# Tuning a minibinder against a bacterial acetyltransferase

The target is a bacterial acetyltransferase.

Target sequence: MFDRSIRYHCVKEGELVIGSHTHVGAGTHVCARQSVLIGDNVLIAEHVTIRDQDHIFGPGLVTARSGFATAPIVIGNNVWCGAKVTVTKGVSIGDNAVIGANSVVTKDIPSEVVAAGNPAAVIREITSSNP

Starting binder: QRRLSARERRERDALVARLREIAESRSPDDLPDADEMADRLRRDLGRLSLNTLFFLHSAVMAADFPDERYRDYLIELLARLVDRTVEAEAAEQQ

A model of the two together, with the target as the first chain:
Amino acid sequence: MFDRSIRYHCVKEGELVIGSHTHVGAGTHVCARQSVLIGDNVLIAEHVTIRDQDHIFGPGLVTARSGFATAPIVIGNNVWCGAKVTVTKGVSIGDNAVIGANSVVTKDIPSEVVAAGNPAAVIREITSSNP
Amino acid sequence: QRRLSARERRERDALVARLREIAESRSPDDLPDADEMADRLRRDLGRLSLNTLFFLHSAVMAADFPDERYRDYLIELLARLVDRTVEAEAAEQQ
């Protein structure tokens, strides 16, 4: 089910898969130049950015790298992605992970953890039920 | 399926009672603002664990609703509660 305020940009050669019972919030942009796979029962809140690409910054600064770099994004099952999160290229988010609002995810997030911050870091495990 | 501790089961039952009351007492057009309701629920019930909130998310996704706008609202409300729990946990970690 599409919310008109959600933007999906899957270029012709890219792959975008969104699993069953997954909610994508208003104002969220999902950009798949290579591959973005999102599992089942995922909650992606509002104004999230998921992009499997980077581009060169600054017209006065030229890097030795080519224009865009891509790497696939994989978001597992039962993931909870808070509002205004950014997920950058090449990130894998494990099953049952929680990403706090306003986080910037630049590295893989293990399964069954809470991660937050910019850059996002693990703050605790969820399955540790014995305090 | 997540397992809940005794405390978390009490949280679940209390939250379910409140969510049911909201959905049964109001039409979809009259549902209260999710952020305001999340604040009220935290005030009334205290901090709700992530395990409890995840359990209810799965239950809401699996349940039948007479109007899908109820499901959409409850999912948004649960998301707001998760945000508040994560913010509190992050603040404690400094």

All structures and binding effects here are computed rather than measured, and they may be mistaken.

## 1. N51Q and E89D

Binder Asn51, in helix 3, grazes target Ile126, while Glu89, in helix 4, forms a salt bridge with target Arg124. Probably, N51Q with E89D leaves the binder binding about as tightly as before. Gln51 makes the same light contact and the shorter Asp89 keeps the bridge, which may explain the indifference. The starting design remains the current lead.

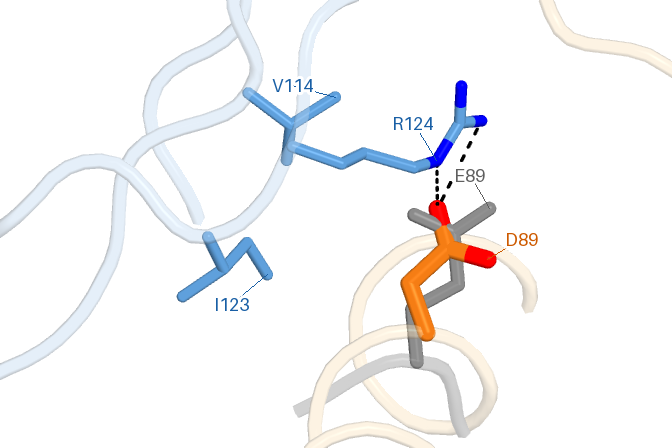
E89D beside target Val114, Ile123 and Arg124, with the old side chain gray, the new one orange and the target's residues blue. Here and below, any dashes link polar atoms that lie close in one sampled model; only those that persist from model to model count as bonds in the text.

## 2. R12F

Binder Arg12, in helix 1, has no steady contact with the target. The R12F change is predicted to help binding, and the mutant becomes the current lead. Phe12 makes no steady contact either, so any effect is presumably indirect. Elsewhere, binder Arg2 pairs with target Glu112, and Leu53 gains a contact with target Trp80 as Ala79 loses one.

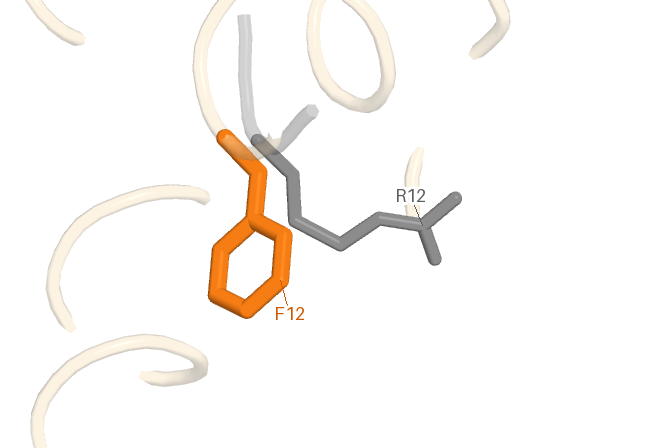
R12F, with no target residue near enough to draw.

## 3. L50F and A90L

Binder Leu50, in helix 3, only brushes several target residues, and Ala90, in helix 4, just reaches target Ile123. For L50F with A90L, the model expects binding to rise, and both are kept. Phe50 packs against target Val98, Val114, Arg124 and Ile126, and Leu90 against Ala116 and Ile123. Larger hydrophobic side chains plausibly fill gaps over these mostly nonpolar residues, though the credit cannot be divided.

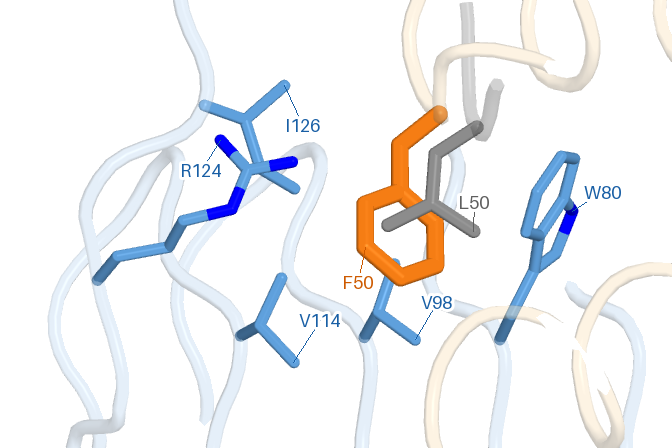
L50F among target Trp80, Val98, Val114, Arg124 and Ile126.

## 4. V82I and Q93F

In helix 4, binder Val82 rests on target Trp80 and Gln93 on target Ile123. If the binder takes on V82I and Q93F, its engagement will likely be severely impaired, so both are dropped. No reliable bound structure emerges. Isoleucine's extra carbon might crowd the tryptophan, but either mutation could be responsible.

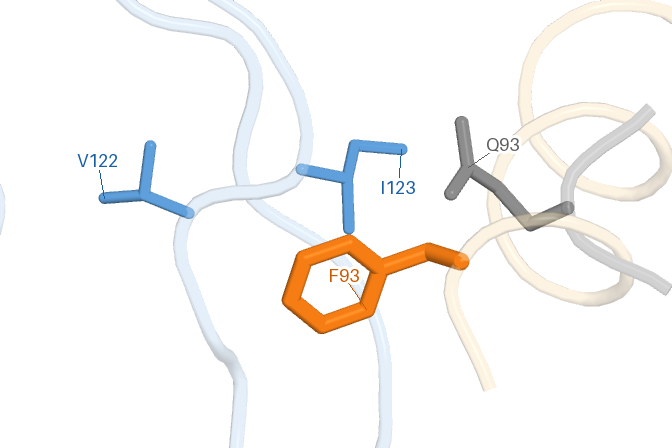
Q93F beside target Val122 and Ile123.

## 5. V82R

Binder Val82, still against target Trp80, now changes alone. Probably, V82R leaves the binder binding far less tightly, and valine stays. Again the complex cannot be modelled with confidence. A long, charged side chain is presumably hard to accommodate in a close nonpolar contact.

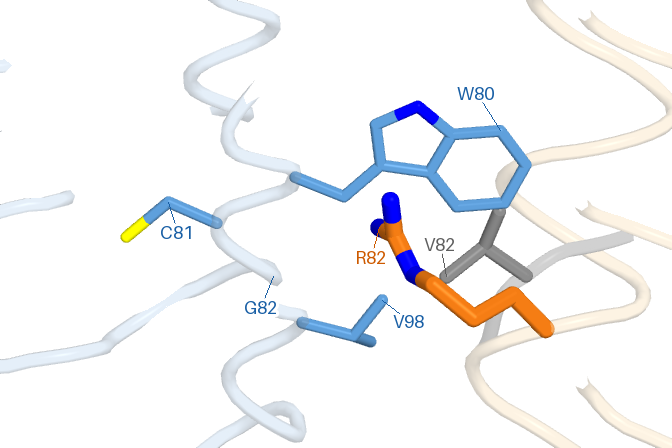
V82R near target Trp80, Cys81, Gly82 and Val98.

## 6. R42F and H57Y

Binder Arg42, in helix 2, makes no steady target contact. His57, in helix 3, hydrogen-bonds to target Asn41 and packs on Asn41, Leu43 and Trp80. The R42F and H57Y pair is predicted to help binding, and both join the current lead. Tyr57 keeps that packing, adds target Val42 and hydrogen-bonds to the backbone of His21 and Val42. Its larger ring may fit better, although Phe42, still without steady contact, could contribute indirectly.

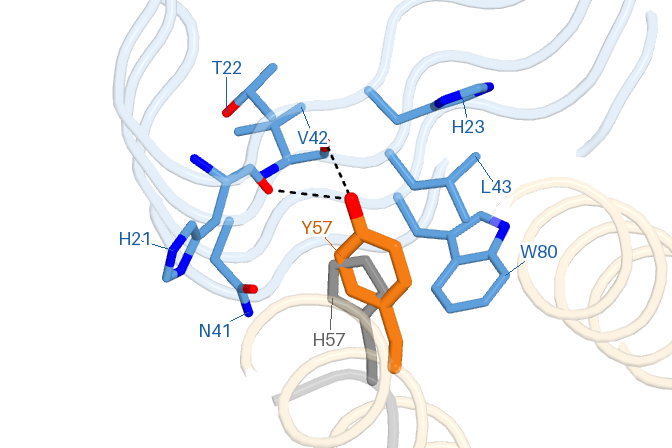
H57Y among target His21, Asn41, Val42, Leu43 and Trp80.

## 7. M61F and Q93F

Binder Met61, in helix 3, lies against target His21, and Gln93 now only skims target Ile123. For M61F with Q93F, the model expects binding to fall, and neither is kept. Phe61 adds target Thr22, while Phe93 finds no steady partner. The contacts do not settle the cause. Since Phe93 permits a bound structure here, V82I looks the likelier culprit in mutant 4.

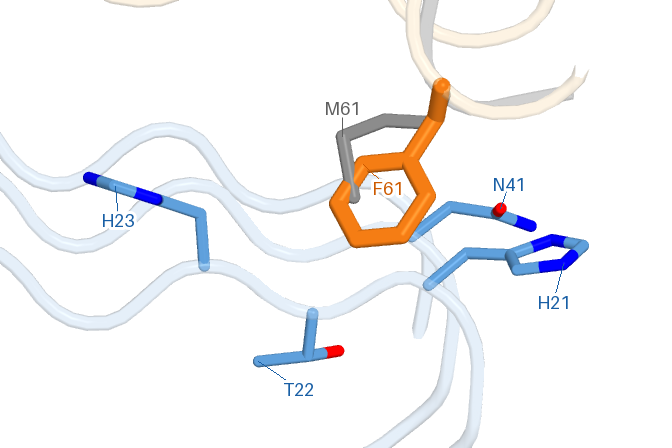
M61F beside target His21, Thr22, His23 and Asn41.

## 8. E11Q and Y57F

Binder Glu11, in helix 1, lacks steady target contact, while Tyr57 hydrogen-bonds to the backbone of target His21 and Val42. If the binder takes on E11Q and Y57F, its engagement will likely be preserved. The current lead stands. Gln11 stays out of contact. Phe57 loses the hydrogen bonds but retains the packing and adds target His23, suggesting that the ring matters more than the hydroxyl.

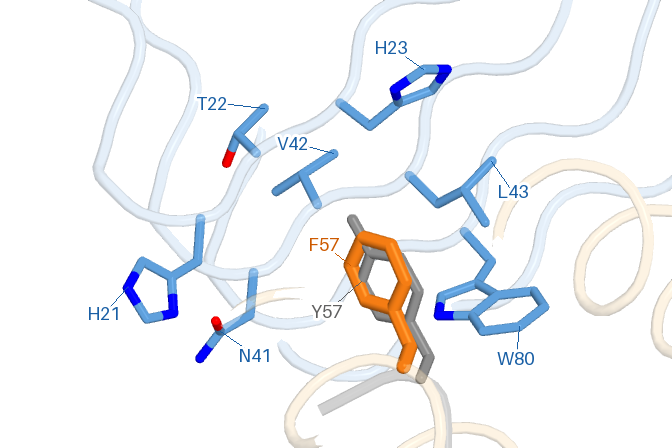
Y57F among target His21, His23, Asn41, Val42, Leu43 and Trp80.

## 9. F50L and R80A

Binder Phe50 covers target Val98, Val114, Arg124 and Ile126, and binder Arg80, in helix 4, forms a salt bridge with target Glu46. Probably, F50L with R80A leaves the binder binding less tightly, and both are discarded. Leu50 holds on to Val98 alone, and Ala80 has no steady contact. Lost packing, the lost charge pair or both could account for the decline.

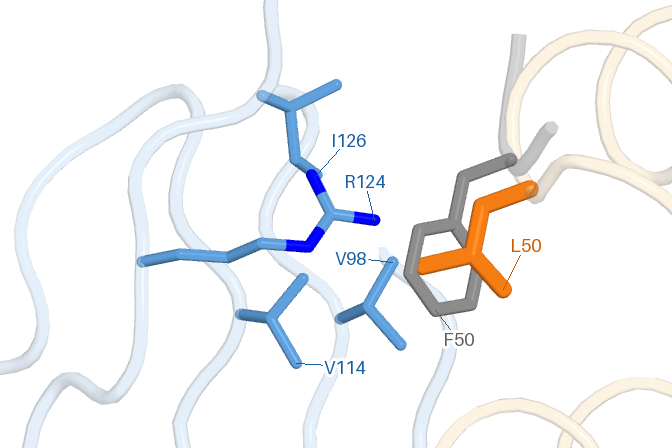
F50L near target Val98, Val114, Arg124 and Ile126.

## 10. Y57F

Binder Tyr57, with its hydrogen bonds to the target backbone, now changes alone. The Y57F change is predicted to be neutral for binding, so tyrosine remains. Phe57 packs on target His23, Asn41, Val42 and Leu43, though here not on Trp80. The hydrogen bonds may merely repay the cost of stripping water from the hydroxyl.

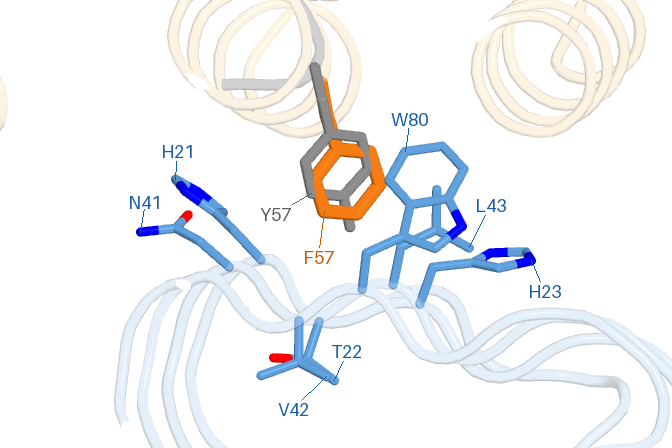
Y57F with target His21, His23, Asn41, Val42, Leu43 and Trp80.

## 11. V86I and E89D

Binder Val86, in helix 4, lightly touches target Val98, Gly100, Val114 and Ala116, and Glu89 pairs with target Arg124. For V86I with E89D, the model expects binding to fall, so the current lead is unchanged. Asp89 keeps the bridge and Ile86 packs on Val98, but binder Leu90 loses target Ala116. As E89D was tolerated in mutant 1, suspicion falls on Ile86, whose bulk may shift the helix.

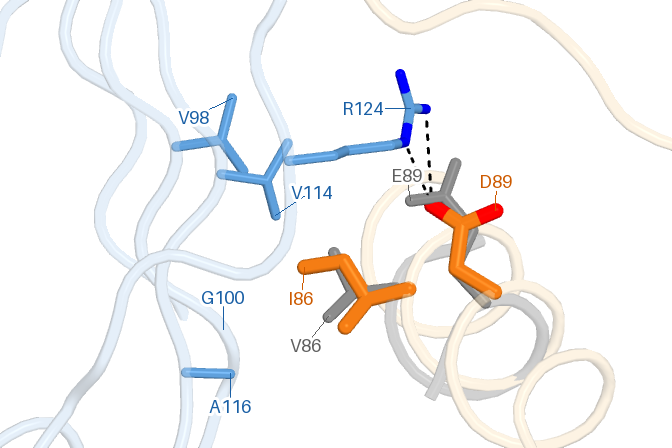
V86I and E89D beside target Val98, Gly100, Val114, Ala116 and Arg124.

## 12. Y57F and T85I

Binder Tyr57 sits against target Asn41, Val42, Leu43 and Trp80, whereas Thr85, in helix 4, has no steady target contact. If the binder takes on Y57F and T85I, its engagement will likely be enhanced. Both are carried forward. Phe57 again adds target His23, and binder Phe54 regains target Asn96. Because Y57F alone was neutral, T85I probably makes the difference. Ile85 has no steady contact either, so it may act by stabilizing the binder.

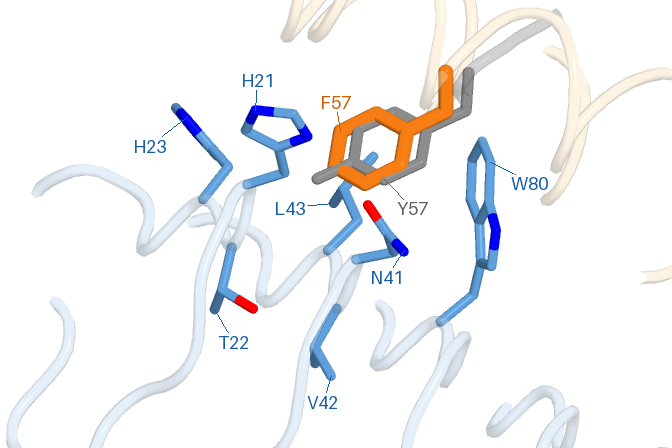
Y57F beside target His21, His23, Asn41, Val42, Leu43 and Trp80.

## 13. I75M

Binder Ile75, in helix 4, packs against target His23 and Leu43. Probably, I75M leaves the binder binding less tightly, and isoleucine is retained. Met75 touches the same pair, but binder Glu76 approaches the like-charged target Glu46, and Arg2, Phe50 and Phe54 each lose a target contact. Flexible methionine may let the binder settle in a poorer position.

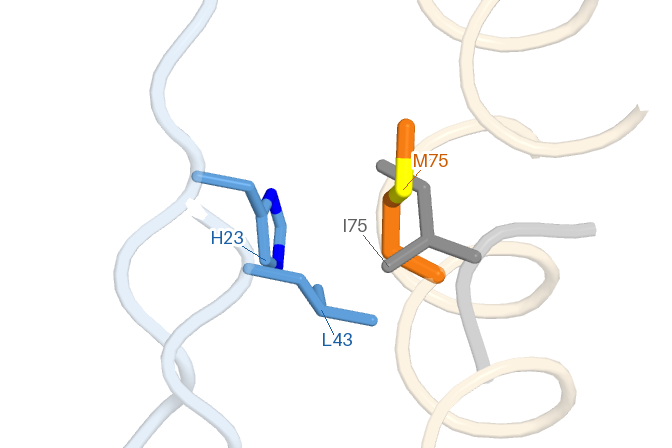
I75M against target His23 and Leu43.

## 14. V82A

Binder Val82 lies against the ring of target Trp80. The V82A change is predicted to help binding, giving a new current lead. Ala82 still touches Trp80, and binder Val86 now packs on target Gly100. Together with the isoleucine and arginine mutants, this suggests a cramped site where a small, helix-favoring residue lets helix 4 sit closer.

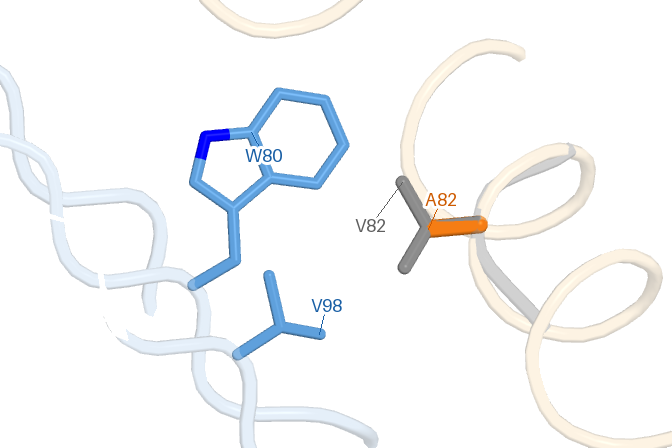
V82A beside target Trp80 and Val98.

## 15. R2A and E89D

Binder Arg2, in the N-terminal loop, touches target Asn96 and forms a salt bridge with Glu112, while binder Glu89 pairs with target Arg124. For R2A with E89D, the model expects binding to hold, and neither is adopted. Asp89 keeps its bridge, but Ala2 loses both contacts. A charge pair on a presumably mobile, exposed tail seems to be worth little.

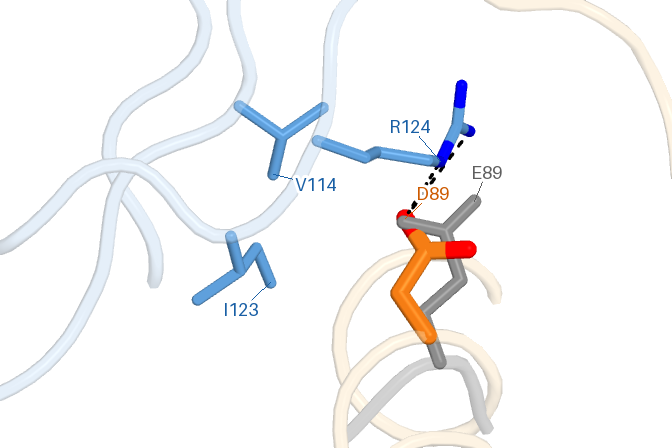
E89D near target Val114, Ile123 and Arg124.

## 16. E89Q

Binder Glu89 both packs on target Arg124 and complements its charge. If the binder takes on E89Q, its engagement will likely be preserved. The current lead keeps glutamate. Uncharged Gln89 retains the packing, and binder Glu92 takes over the salt bridge, which may mask the loss.

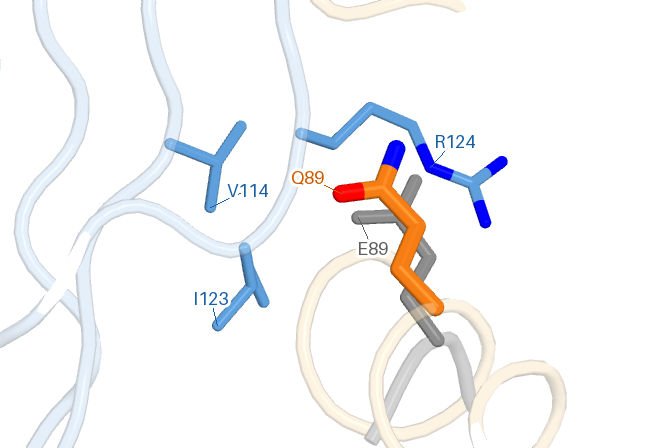
E89Q near target Val114, Ile123 and Arg124.

## 17. F50I

Binder Phe50 spans target Val98, Val114 and Ile126. Probably, F50I leaves the binder binding much less tightly, so phenylalanine stays. Ile50 only grazes target Val98 and Arg124. Like leucine, it seems unable to cover the patch that the ring reaches, so hydrophobicity alone appears insufficient.

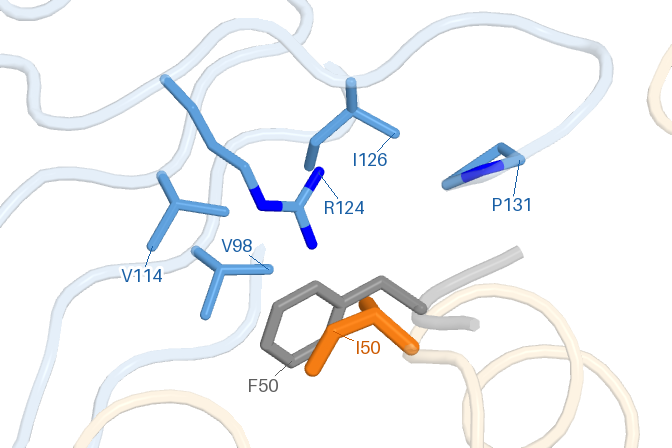
F50I near target Val98, Val114, Arg124 and Ile126.

## 18. F57I and L90G

Binder Phe57 contacts target His23, Asn41, Val42, Leu43 and Trp80, and Leu90 contacts target Ala116 and Ile123. The F57I and L90G pair is predicted to hurt binding badly, and both are rejected. No dependable bound structure is found. Both remove hydrophobic bulk, and glycine can also destabilize a helix, but their effects cannot be separated.

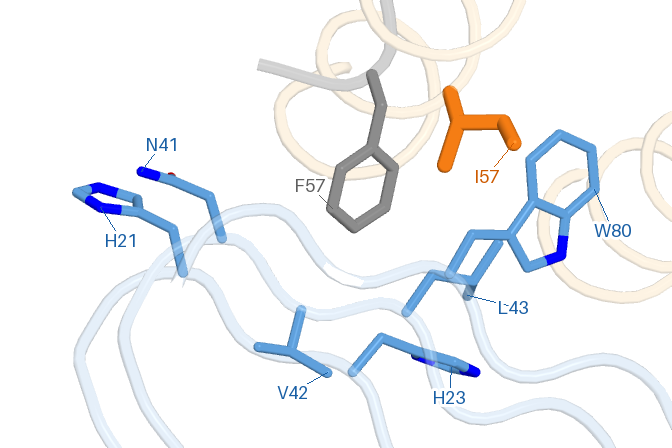
F57I among target His21, His23, Asn41, Val42, Leu43 and Trp80.

## What this target wants

The best design overall is mutant 14, which carries R12F, R42F, L50F, H57F, V82A, T85I and A90L. It is predicted to bind far better than the starting design, with a confidently modelled interface.

Final binder: QRRLSARERREFDALVARLREIAESRSPDDLPDADEMADRLFRDLGRLSFNTLFFLFSAVMAADFPDERYRDYLIELLARLADRIVEAELAEQQ

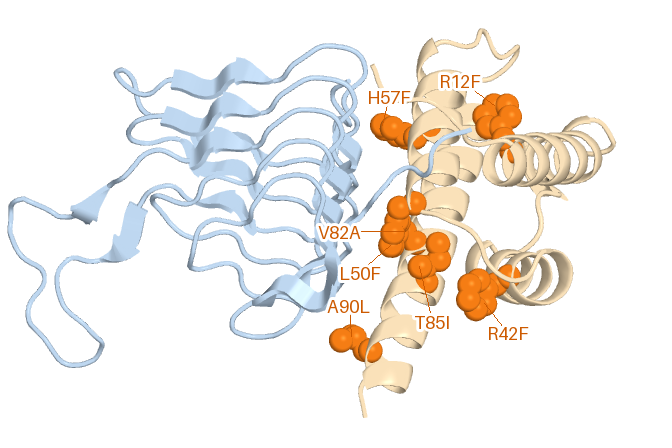
The final complex, with the target pale blue, the binder pale orange and side chains that differ from the start as orange spheres.

The predictions favor hydrophobic packing from binder helices 3 and 4 onto the target's strands. Binder Leu53, Phe54, Phe57, Leu78 and Ala82 surround target Trp80. Position 50 does best with phenylalanine, reaching target Val98, Val114 and Ile126, and position 57 takes phenylalanine or tyrosine. Alanine is favored at 82 and isoleucine over methionine at 75. With less direct evidence, so are valine at 86 and leucine at 90, the latter against target Ala116 and Ile123.

Charge pairs appear more negotiable. Those from binder Arg2 and Glu89 can each be lost at little predicted cost, although Glu92 stands in for the latter, and the bridge from binder Arg80 to target Glu46 is never tested alone. Phe12, and probably Ile85, improve predicted binding without steady target contact.

The predictions argue against bulk or charge at binder position 82, aliphatic replacements at 50, and trimming 57 and 90 together.